The target was a DUF1893 domain-containing protein from Bacillota.

Target sequence: MKDLELAKESLIQRDLTIAIAKEDKIIFTSTDKGIKPIYTAVLELKEDLRGASIADRVIGRAAAILCKYAGIRKLYTKLISDEAIKILENGSISFFYDESSPYIKNRDKTDMCPVEKLSQEVESPEELIQKISEFLDRMKQRA

Starting nanobody, numbered sequentially: DVQLVESGGGLVQPGGSLRLSCAASESSFIRYSRAWYRQGPGEQRELVAVINSVGQTMYADSVKGRFTISRDNAKNMVYLLMSNLRPEDTAVYYCNRYNGGPWGQGTQVTVSS

Predicted structure:
């Protein structure tokens, strides 16, 4: 309860996209959008994420898989997708959200988020991490 | 557009039980996590319990083990079963979306010692 409340309050009061807390401390924050913040936290914090609590503005299927892989214990989000719920509901993560939606839309709300599309055919977290890495590299080269 | 009608409150002795009900007239009921809040005399409104659409729950430490939140998605109902009631549970109880929504009138629970 305490770590999850700390992360949620930080998310809201500091206008973050993600906040992660463990042992009464905030251990990660970001204002970057998309999958990059949770992906970065998984790679940089590794075993330090085990048992942590996460607050994130939006959790789709890819983010849910990464949370399970990292050993997150508690999760809060403002918006969760139905596919993310399917990933989390049979696991050990306690998850809570304001609202659910059938899927996470892109920024224009005209189609599914690109990372959501990418994640649909991936089951293993290792394969997902590789595909996210390739996706993010492509975005840098096109910029 | 959203109407929340809480009921089931009343006067009980310490150690007693009550079951609160909440009818939510809302077309997208299942899309929201649901919660009970309470406000004691001179206090701020506080979260009591949360339930998501797949039945996972979270409780304030002060009520854990004594209160049970549940929902009926087919009837758009939320419930709070309160057991082993204490004087400090005296409050007006409100249901709502988790982190949102307009407030109903609430239902008064009074635990007299």
């Amino acid at each position: 309860m305490k770590d999850l409340e700390l992360a949620k309050e930080s998310l809201i009061q500091r206008d973050l996209t993600i906040a992660i807390a463990k042992e009464d401390k905030i251990i990660f924050t970001s204002t970057d959008k998309g999958i990059k913040p949770i992906y970065t936290a998984v790679l940089e914090l590794k075993e330090d994420l085990r048992g942590a609590s996460i607050a994130d503005r939006v959790i789709g299927r890819a983010a849910a898989i990464l949370c399970k892989y990292a050993g997150i214990r508690k999760l809060y989000t403002k918006l969760i997708s139905d596919e993310a719920i399917k990933i989390l509901e049979n696991g050990s993560i306690s998850f809570f959200y304001d609202e659910s939606s059938p899927y996470i839309k892109n920024r224009d709300k005209t189609d599914m988020c690109p990372v959501e599309k990418l994640s649909q055919e991936v089951e293993s977290p290792e394969e997902l991490i590789q595909k996210i890495s390739e996706f993010l590299d492509r975005m840098k080269q096109r910029a | 557009d959203v109407q929340l009608v809480e009921s089931g409150g009343g006067l009980v002795q310490p150690g007693g039980s009550l079951r609160l009900s909440c009818a939510a007239s809302e077309s997208s009921f299942i899309r929201y996590s649901r919660a009970w809040y309470r406000q004691g005399p001179g206090e701020q409104r506080e979260l009591v319990a949360v339930i998501n659409s797949v039945g996972q729950t979270m409780y304030a430490d002060s009520v854990k083990g004594r209160f049970t939140i549940s929902r009926d998605n087919a009837k758009n109902m939320v419930y709070l079963l309160m057991s082993n009631l204490r004087p400090e549970d005296t409050a007006v109880y409100y249901c709502n979306r988790y982190n949102g929504g307009p407030w109903g009138q609430g239902t008064q629970v009074t635990v007299s010692s």

All structures and effects below were computed, and none was confirmed by experiment.

## Mutant 1: positions 53 and 59

The binder received glutamine in place of Ser53, which hydrogen-bonded to target Tyr97, and tryptophan in place of Tyr59, which grazed target Met1. Predicted affinity was essentially unchanged, and the starting design remained the running best. Gln53 kept the Tyr97 bonds and reached target Ile85 and Ser100, while Trp59 stayed peripheral. Lost packing between binder Val50 and target Phe96 may have offset the additions.

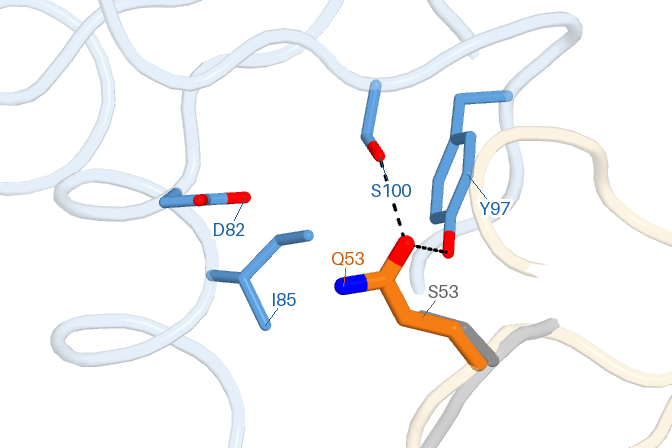
Glutamine in place of Ser53 near target Asp82, Ile85, Tyr97 and Ser100, with the old side chain gray, the new one orange and target residues blue. Each close-up shows one of several predicted models, with close polar atoms joined by dashes; the text goes by what most predictions agree on, which may be fewer bonds.

## Mutant 2: position 31

Serine was put in place of binder Arg31, in CDR1, which formed a salt bridge with target Asp82, hydrogen-bonded to Ser100 and lay against Ser100 through Pro102. Modelled binding strength was far lower than for the running best. Ser31 held target Ser100 only through its backbone, probably being too short for the packing and lacking the charge to pair with Asp82.

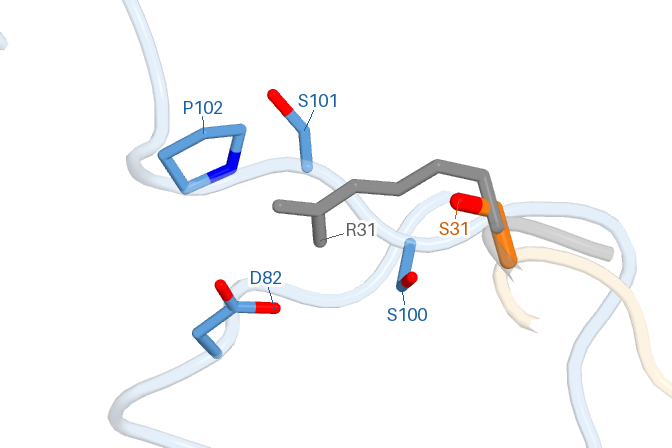
Serine in place of Arg31, with target Asp82, Ser100, Ser101 and Pro102.

## Mutant 3: position 31

This mutant had tyrosine in place of binder Arg31, the partner of target Asp82 and Ser100 through Pro102. The substitution sharply reduced predicted binding. Tyr31 kept only a backbone hydrogen bond to target Ser100, although binder Asn52 gained contact with target Phe96. A large neutral ring apparently could not replace a flexible, positive side chain.

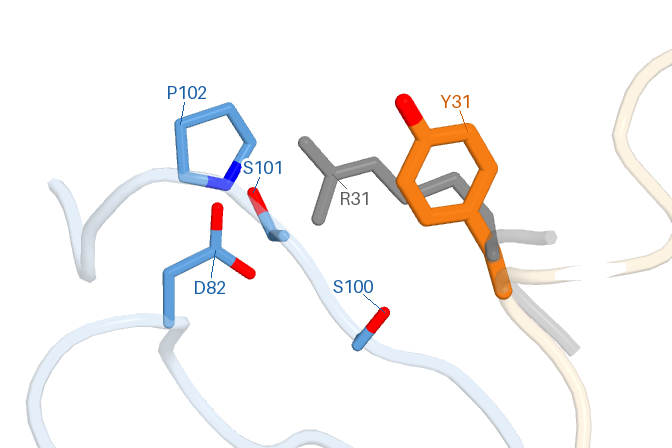
Tyrosine in place of Arg31, with target Asp82, Ser100, Ser101 and Pro102.

## Mutant 4: positions 52 and 53

The binder's CDR2 received aspartate in place of Asn52 and asparagine in place of Ser53. Asn52 had hydrogen-bonded to the backbone of target Phe95 and rested on Tyr97, to which Ser53 bonded. The pair greatly weakened computed binding. No reliable pose emerged. Aspartate lacks asparagine's hydrogen-bond donor, a plausible cause, but neither substitution was tested alone.

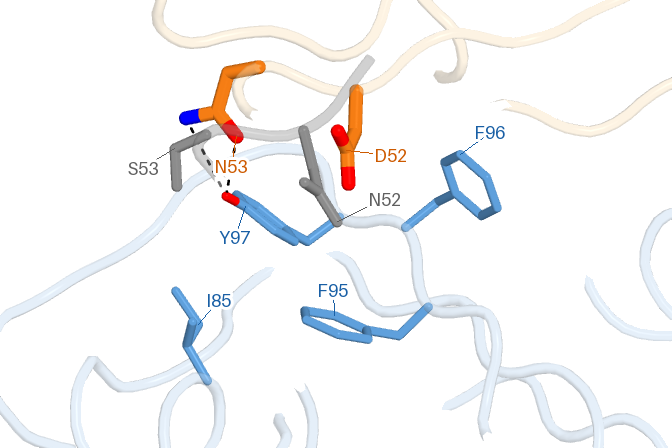
Aspartate in place of Asn52 and asparagine in place of Ser53, with target Ile85, Phe95, Phe96 and Tyr97.

## Mutant 5: positions 31 and 33

Tyrosine in place of binder Arg31, the partner of target Asp82, was combined with arginine in place of Ser33, which bonded to the backbone of target Tyr97 and Asp98. This set was predicted to underperform the running best by a wide margin. The binder could not be placed with confidence. Tyr31 alone had already been very costly, so the contribution of Arg33 was unresolved.

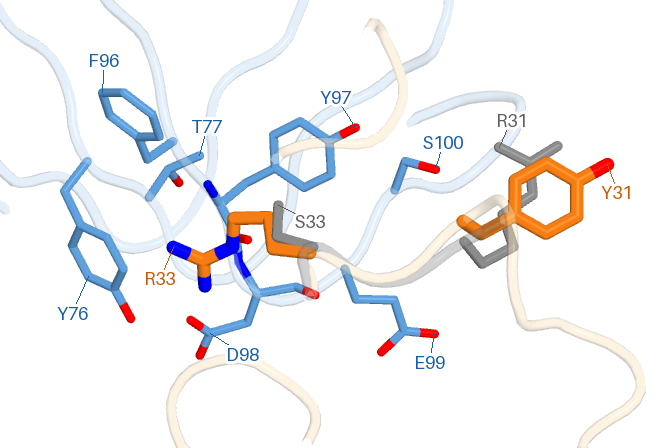
Tyrosine in place of Arg31 and arginine in place of Ser33, laid onto the earlier design's pose near target Phe96 through Ser100.

## Mutant 6: position 56

Valine was put in place of binder Gln56, in CDR2, which hydrogen-bonded to the backbone of target Ile93 and Phe95 and leaned on Phe95. The mutant showed a gain in predicted affinity and became the running best. Val56 gave up those bonds but packed against target Ser94, Phe95 and Phe96. A compact nonpolar group probably suited this partly aromatic strand better than a flexible amide.

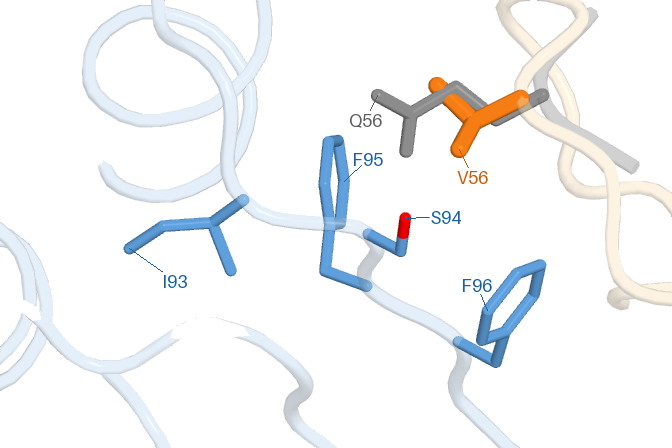
Valine in place of Gln56, with target Ile93, Ser94, Phe95 and Phe96.

## Mutant 7: position 99

The binder's CDR3 received serine in place of Asn99, which hydrogen-bonded to target Lys8 and Asp98 and rested against Lys8. Modelled binding strength was higher than for the running best, and Ser99 was carried forward alongside Val56. The serine merely packed against target Asp98. The contacts did not explain the gain, but suggested that the asparagine's bonds were dispensable.

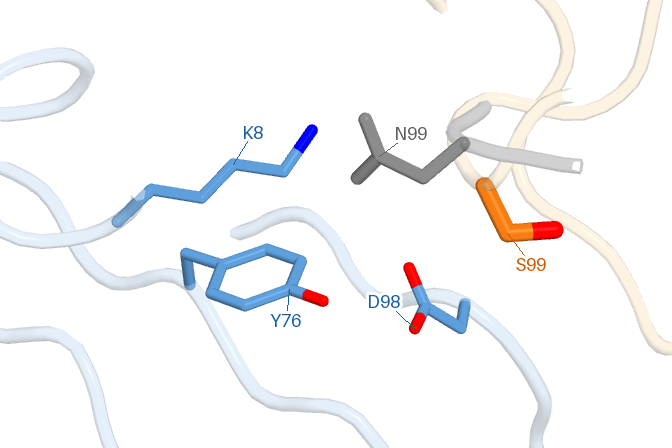
Serine in place of Asn99, with target Lys8, Tyr76 and Asp98.

## Mutant 8: position 33

This mutant had aspartate in place of binder Ser33, which hydrogen-bonded to the backbone of target Tyr97. The substitution steeply reduced predicted binding. Asp33 kept a bond to that backbone and added packing on target Phe96 and Tyr97. The site may have offered too little room for a larger side chain and too little water for a charged one.

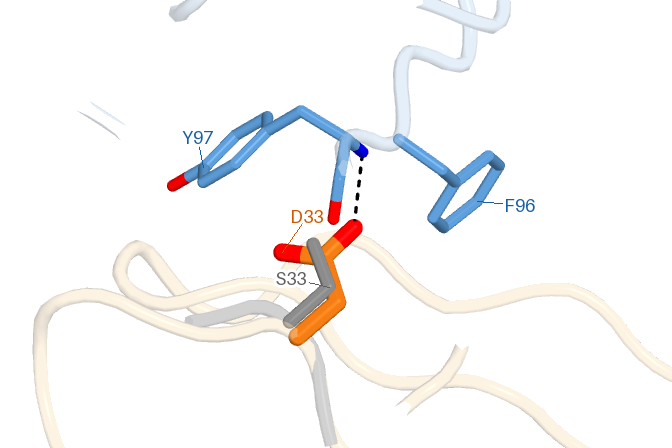
Aspartate in place of Ser33, with target Phe96 and Tyr97.

## Mutant 9: position 31

Glycine was put in place of binder Arg31, which engaged target Asp82 and Ser100 through Pro102. It weakened computed binding. Gly31 only brushed target Tyr97 and Asp98, and binder Ser53 and Ser99 also lost contacts. New packing by binder Tyr32, Ser33 and Tyr98 may have partly cushioned the loss of the salt bridge.

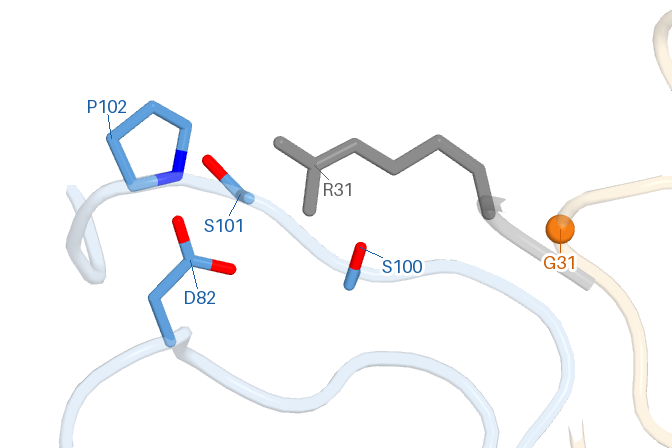
Glycine in place of Arg31, with target Asp82, Ser100, Ser101 and Pro102.

## Mutant 10: positions 34 and 57

The binder received methionine in place of Arg34, which had no consistent target contact, and alanine in place of Thr57, which grazed target Phe96. This set was predicted to outperform the running best, and both substitutions were carried forward. Neither position changed its contacts, leaving the gain unexplained. An indirect effect on loop shape was possible, but neither substitution could be credited individually.

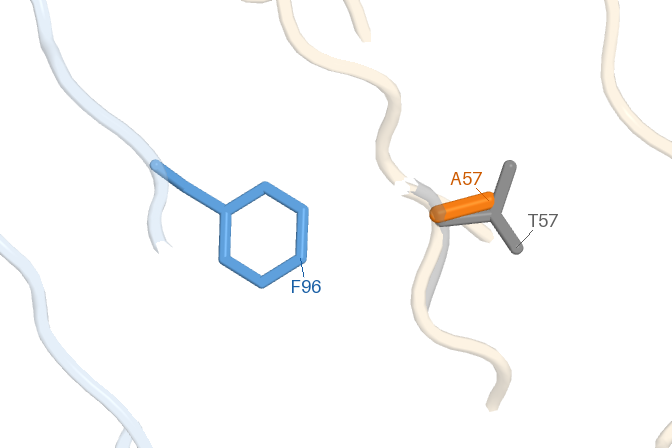
Alanine in place of Thr57, with target Phe96.

## Mutant 11: position 53

This mutant had glycine in place of binder Ser53, which bonded to target Tyr97 through both backbone and side chain. Predicted affinity showed no real change, and the running best was retained. Gly53 preserved the backbone bond, suggesting that the serine hydroxyl contributed little.

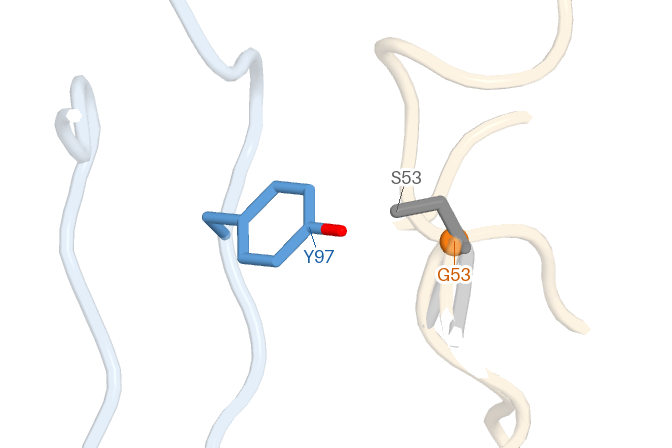
Glycine in place of Ser53, with target Tyr97.

## Mutant 12: position 99

Lysine was put in place of binder Ser99, which rested against target Asp98. Modelled binding strength was about level with the running best, so serine stayed. Lys99 also packed on target Asp98 but formed no salt bridge, which may explain why the complementary charge brought no benefit.

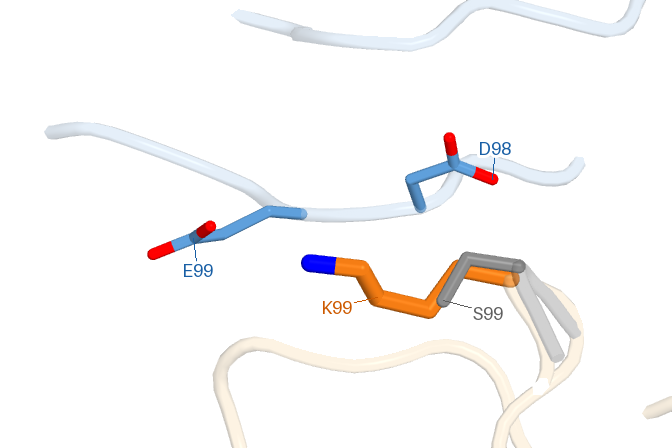
Lysine in place of Ser99, with target Asp98 and Glu99.

## Mutant 13: position 31

Serine in place of binder Arg31 was tested on the updated running best, where the arginine still engaged target Asp82 and Ser100 through Pro102. It again reduced predicted binding severely. Only a backbone bond to target Ser100 survived, so the gains elsewhere had apparently not relieved the dependence on arginine.

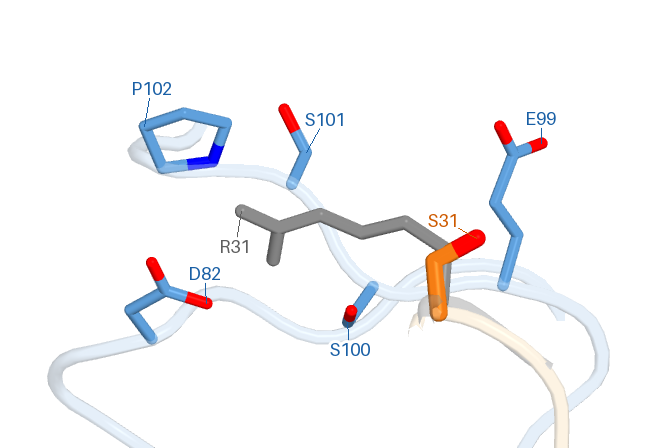
Serine in place of Arg31, with target Asp82 and Glu99 through Pro102.

## Mutant 14: positions 33 and 57

The binder received leucine in place of Ser33, which bonded to the backbone of target Tyr97, and isoleucine in place of Ala57, which grazed target Phe96. The pair markedly weakened computed binding. Leu33 packed on target Phe96 and Tyr97 but lost the hydrogen bonds, while Ile57 remained marginal. Binder Met58 also lost contact with target Lys74. Crowding at position 33 would fit the aspartate result, although leucine was not tested alone.

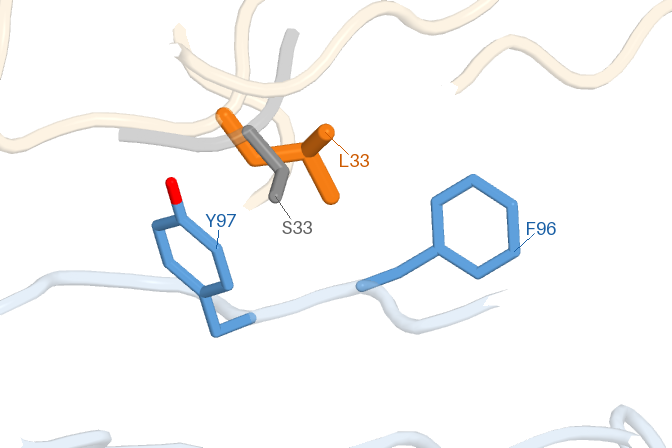
Leucine in place of Ser33, with target Phe96 and Tyr97.

## Mutant 15: position 58

This mutant had aspartate in place of binder Met58, in CDR2, which packed against target Leu4, Lys74 and Phe96. Predicted affinity was little changed, and methionine was kept. Asp58 touched target Met1, Lys74 and Phe96 and formed a salt bridge with Lys74. That pairing may have compensated for the lost nonpolar contact with Leu4.

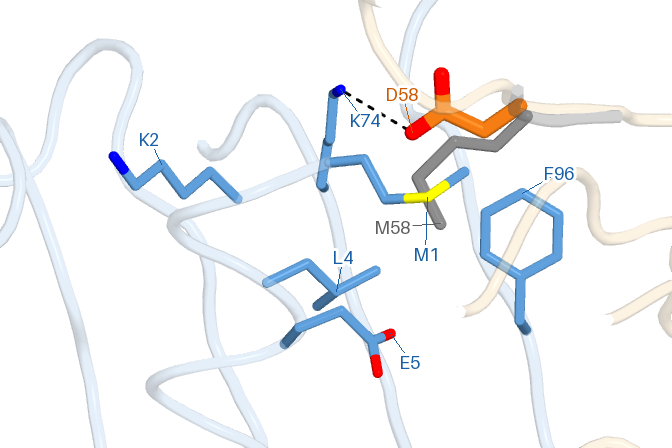
Aspartate in place of Met58, with target Met1, Leu4, Lys74 and Phe96.

## Mutant 16: position 31

Tyrosine in place of binder Arg31, still paired with target Asp82, was tested on the current running best. Modelled binding strength was lower, though the drop was smaller than in the starting design. Tyr31 again kept only the backbone bond to target Ser100, consistent with a need for arginine's charge and reach.

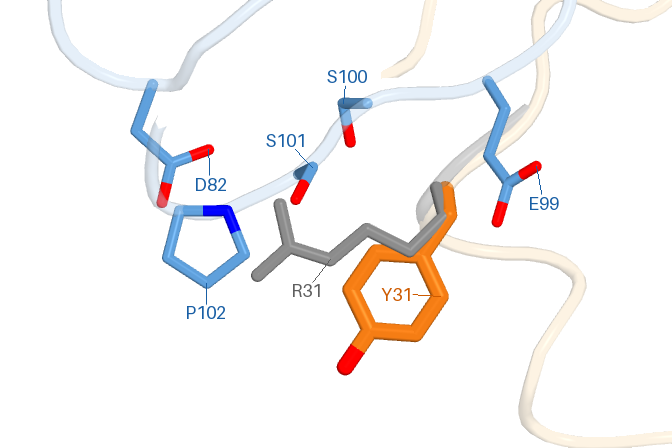
Tyrosine in place of Arg31, with target Asp82 and Glu99 through Pro102.

## Mutant 17: position 58

Phenylalanine was put in place of binder Met58, which lay against target Leu4, Lys74 and Phe96. It greatly reduced predicted binding. Phe58 touched target Met1 and Phe96 but lost Leu4 and Lys74, and hydrogen bonds from binder Ser33 to target Tyr97 and from binder Tyr98 to target Glu5 disappeared. The rigid ring may have shifted the binder where methionine and the smaller aspartate both fitted.

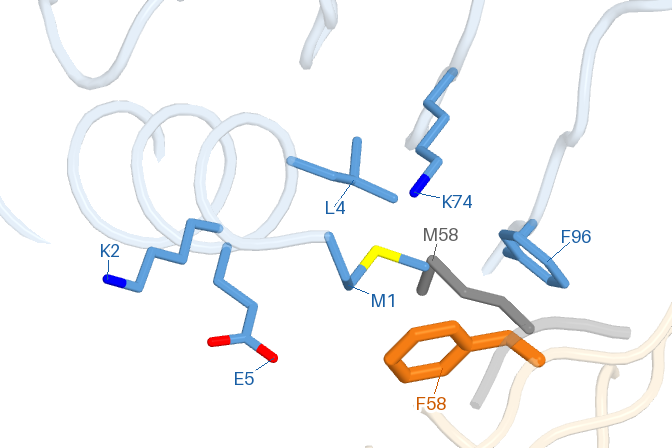
Phenylalanine in place of Met58, with target Met1, Leu4, Glu5, Lys74 and Phe96.

## Mutant 18: positions 54 and 99

The binder received tryptophan in place of Val54, which packed on target Ile85, and arginine in place of Ser99, which packed on target Asp98. This set was predicted to underperform the running best. Both new residues kept the same partners, but binder Arg31 lost its packing on target Ser101 and Pro102. The added bulk may have displaced it, although the two substitutions could not be separated.

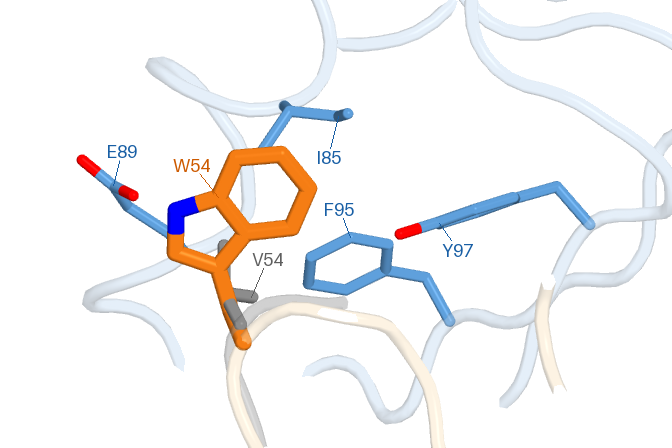
Tryptophan in place of Val54, with target Ile85, Glu89, Phe95 and Tyr97.

## What the predictions favored

The best design was mutant 10, carrying Met34, Val56, Ala57 and Ser99. Its interface was modelled with confidence, and it was predicted to bind far better than the starting design.

Final sequence: DVQLVESGGGLVQPGGSLRLSCAASESSFIRYSMAWYRQGPGEQRELVAVINSVGVAMYADSVKGRFTISRDNAKNMVYLLMSNLRPEDTAVYYCNRYSGGPWGQGTQVTVSS

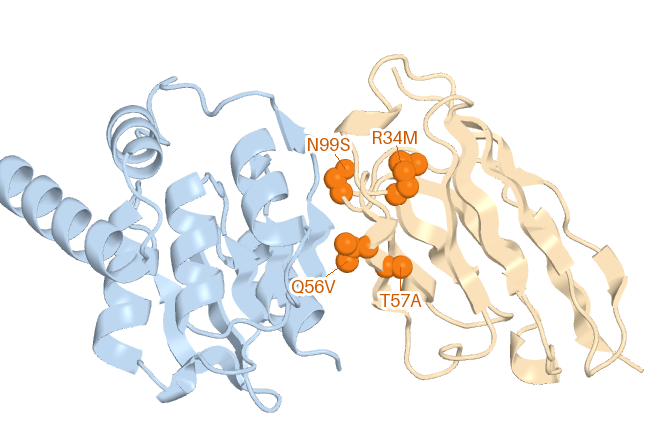
The final complex, with the target pale blue, the binder pale orange and side chains that differ from the start as orange spheres.

The predictions favored a binder lying along the target strand from Ser94 to Tyr97, with arginine at binder position 31 reaching target Asp82 and Ser100 through Pro102. Along that strand, they favored a small hydrogen-bonding serine at binder position 33 and a compact nonpolar valine at 56. Binder Asn52 bonded to the target backbone there, and binder Tyr98 contacted target Glu5, Lys8, Tyr76 and Phe96, though neither was varied alone.

Binder position 58 accepted flexible methionine or an aspartate paired with target Lys74, position 53 tolerated glycine, and serine or lysine at 99 served comparably. Met34 and Ala57 were supported only as a pair. The predictions argued against replacing Arg31, enlarging or charging position 33, placing phenylalanine at 58, pairing Asp52 with Asn53, and adding bulk at 54 and 99 together.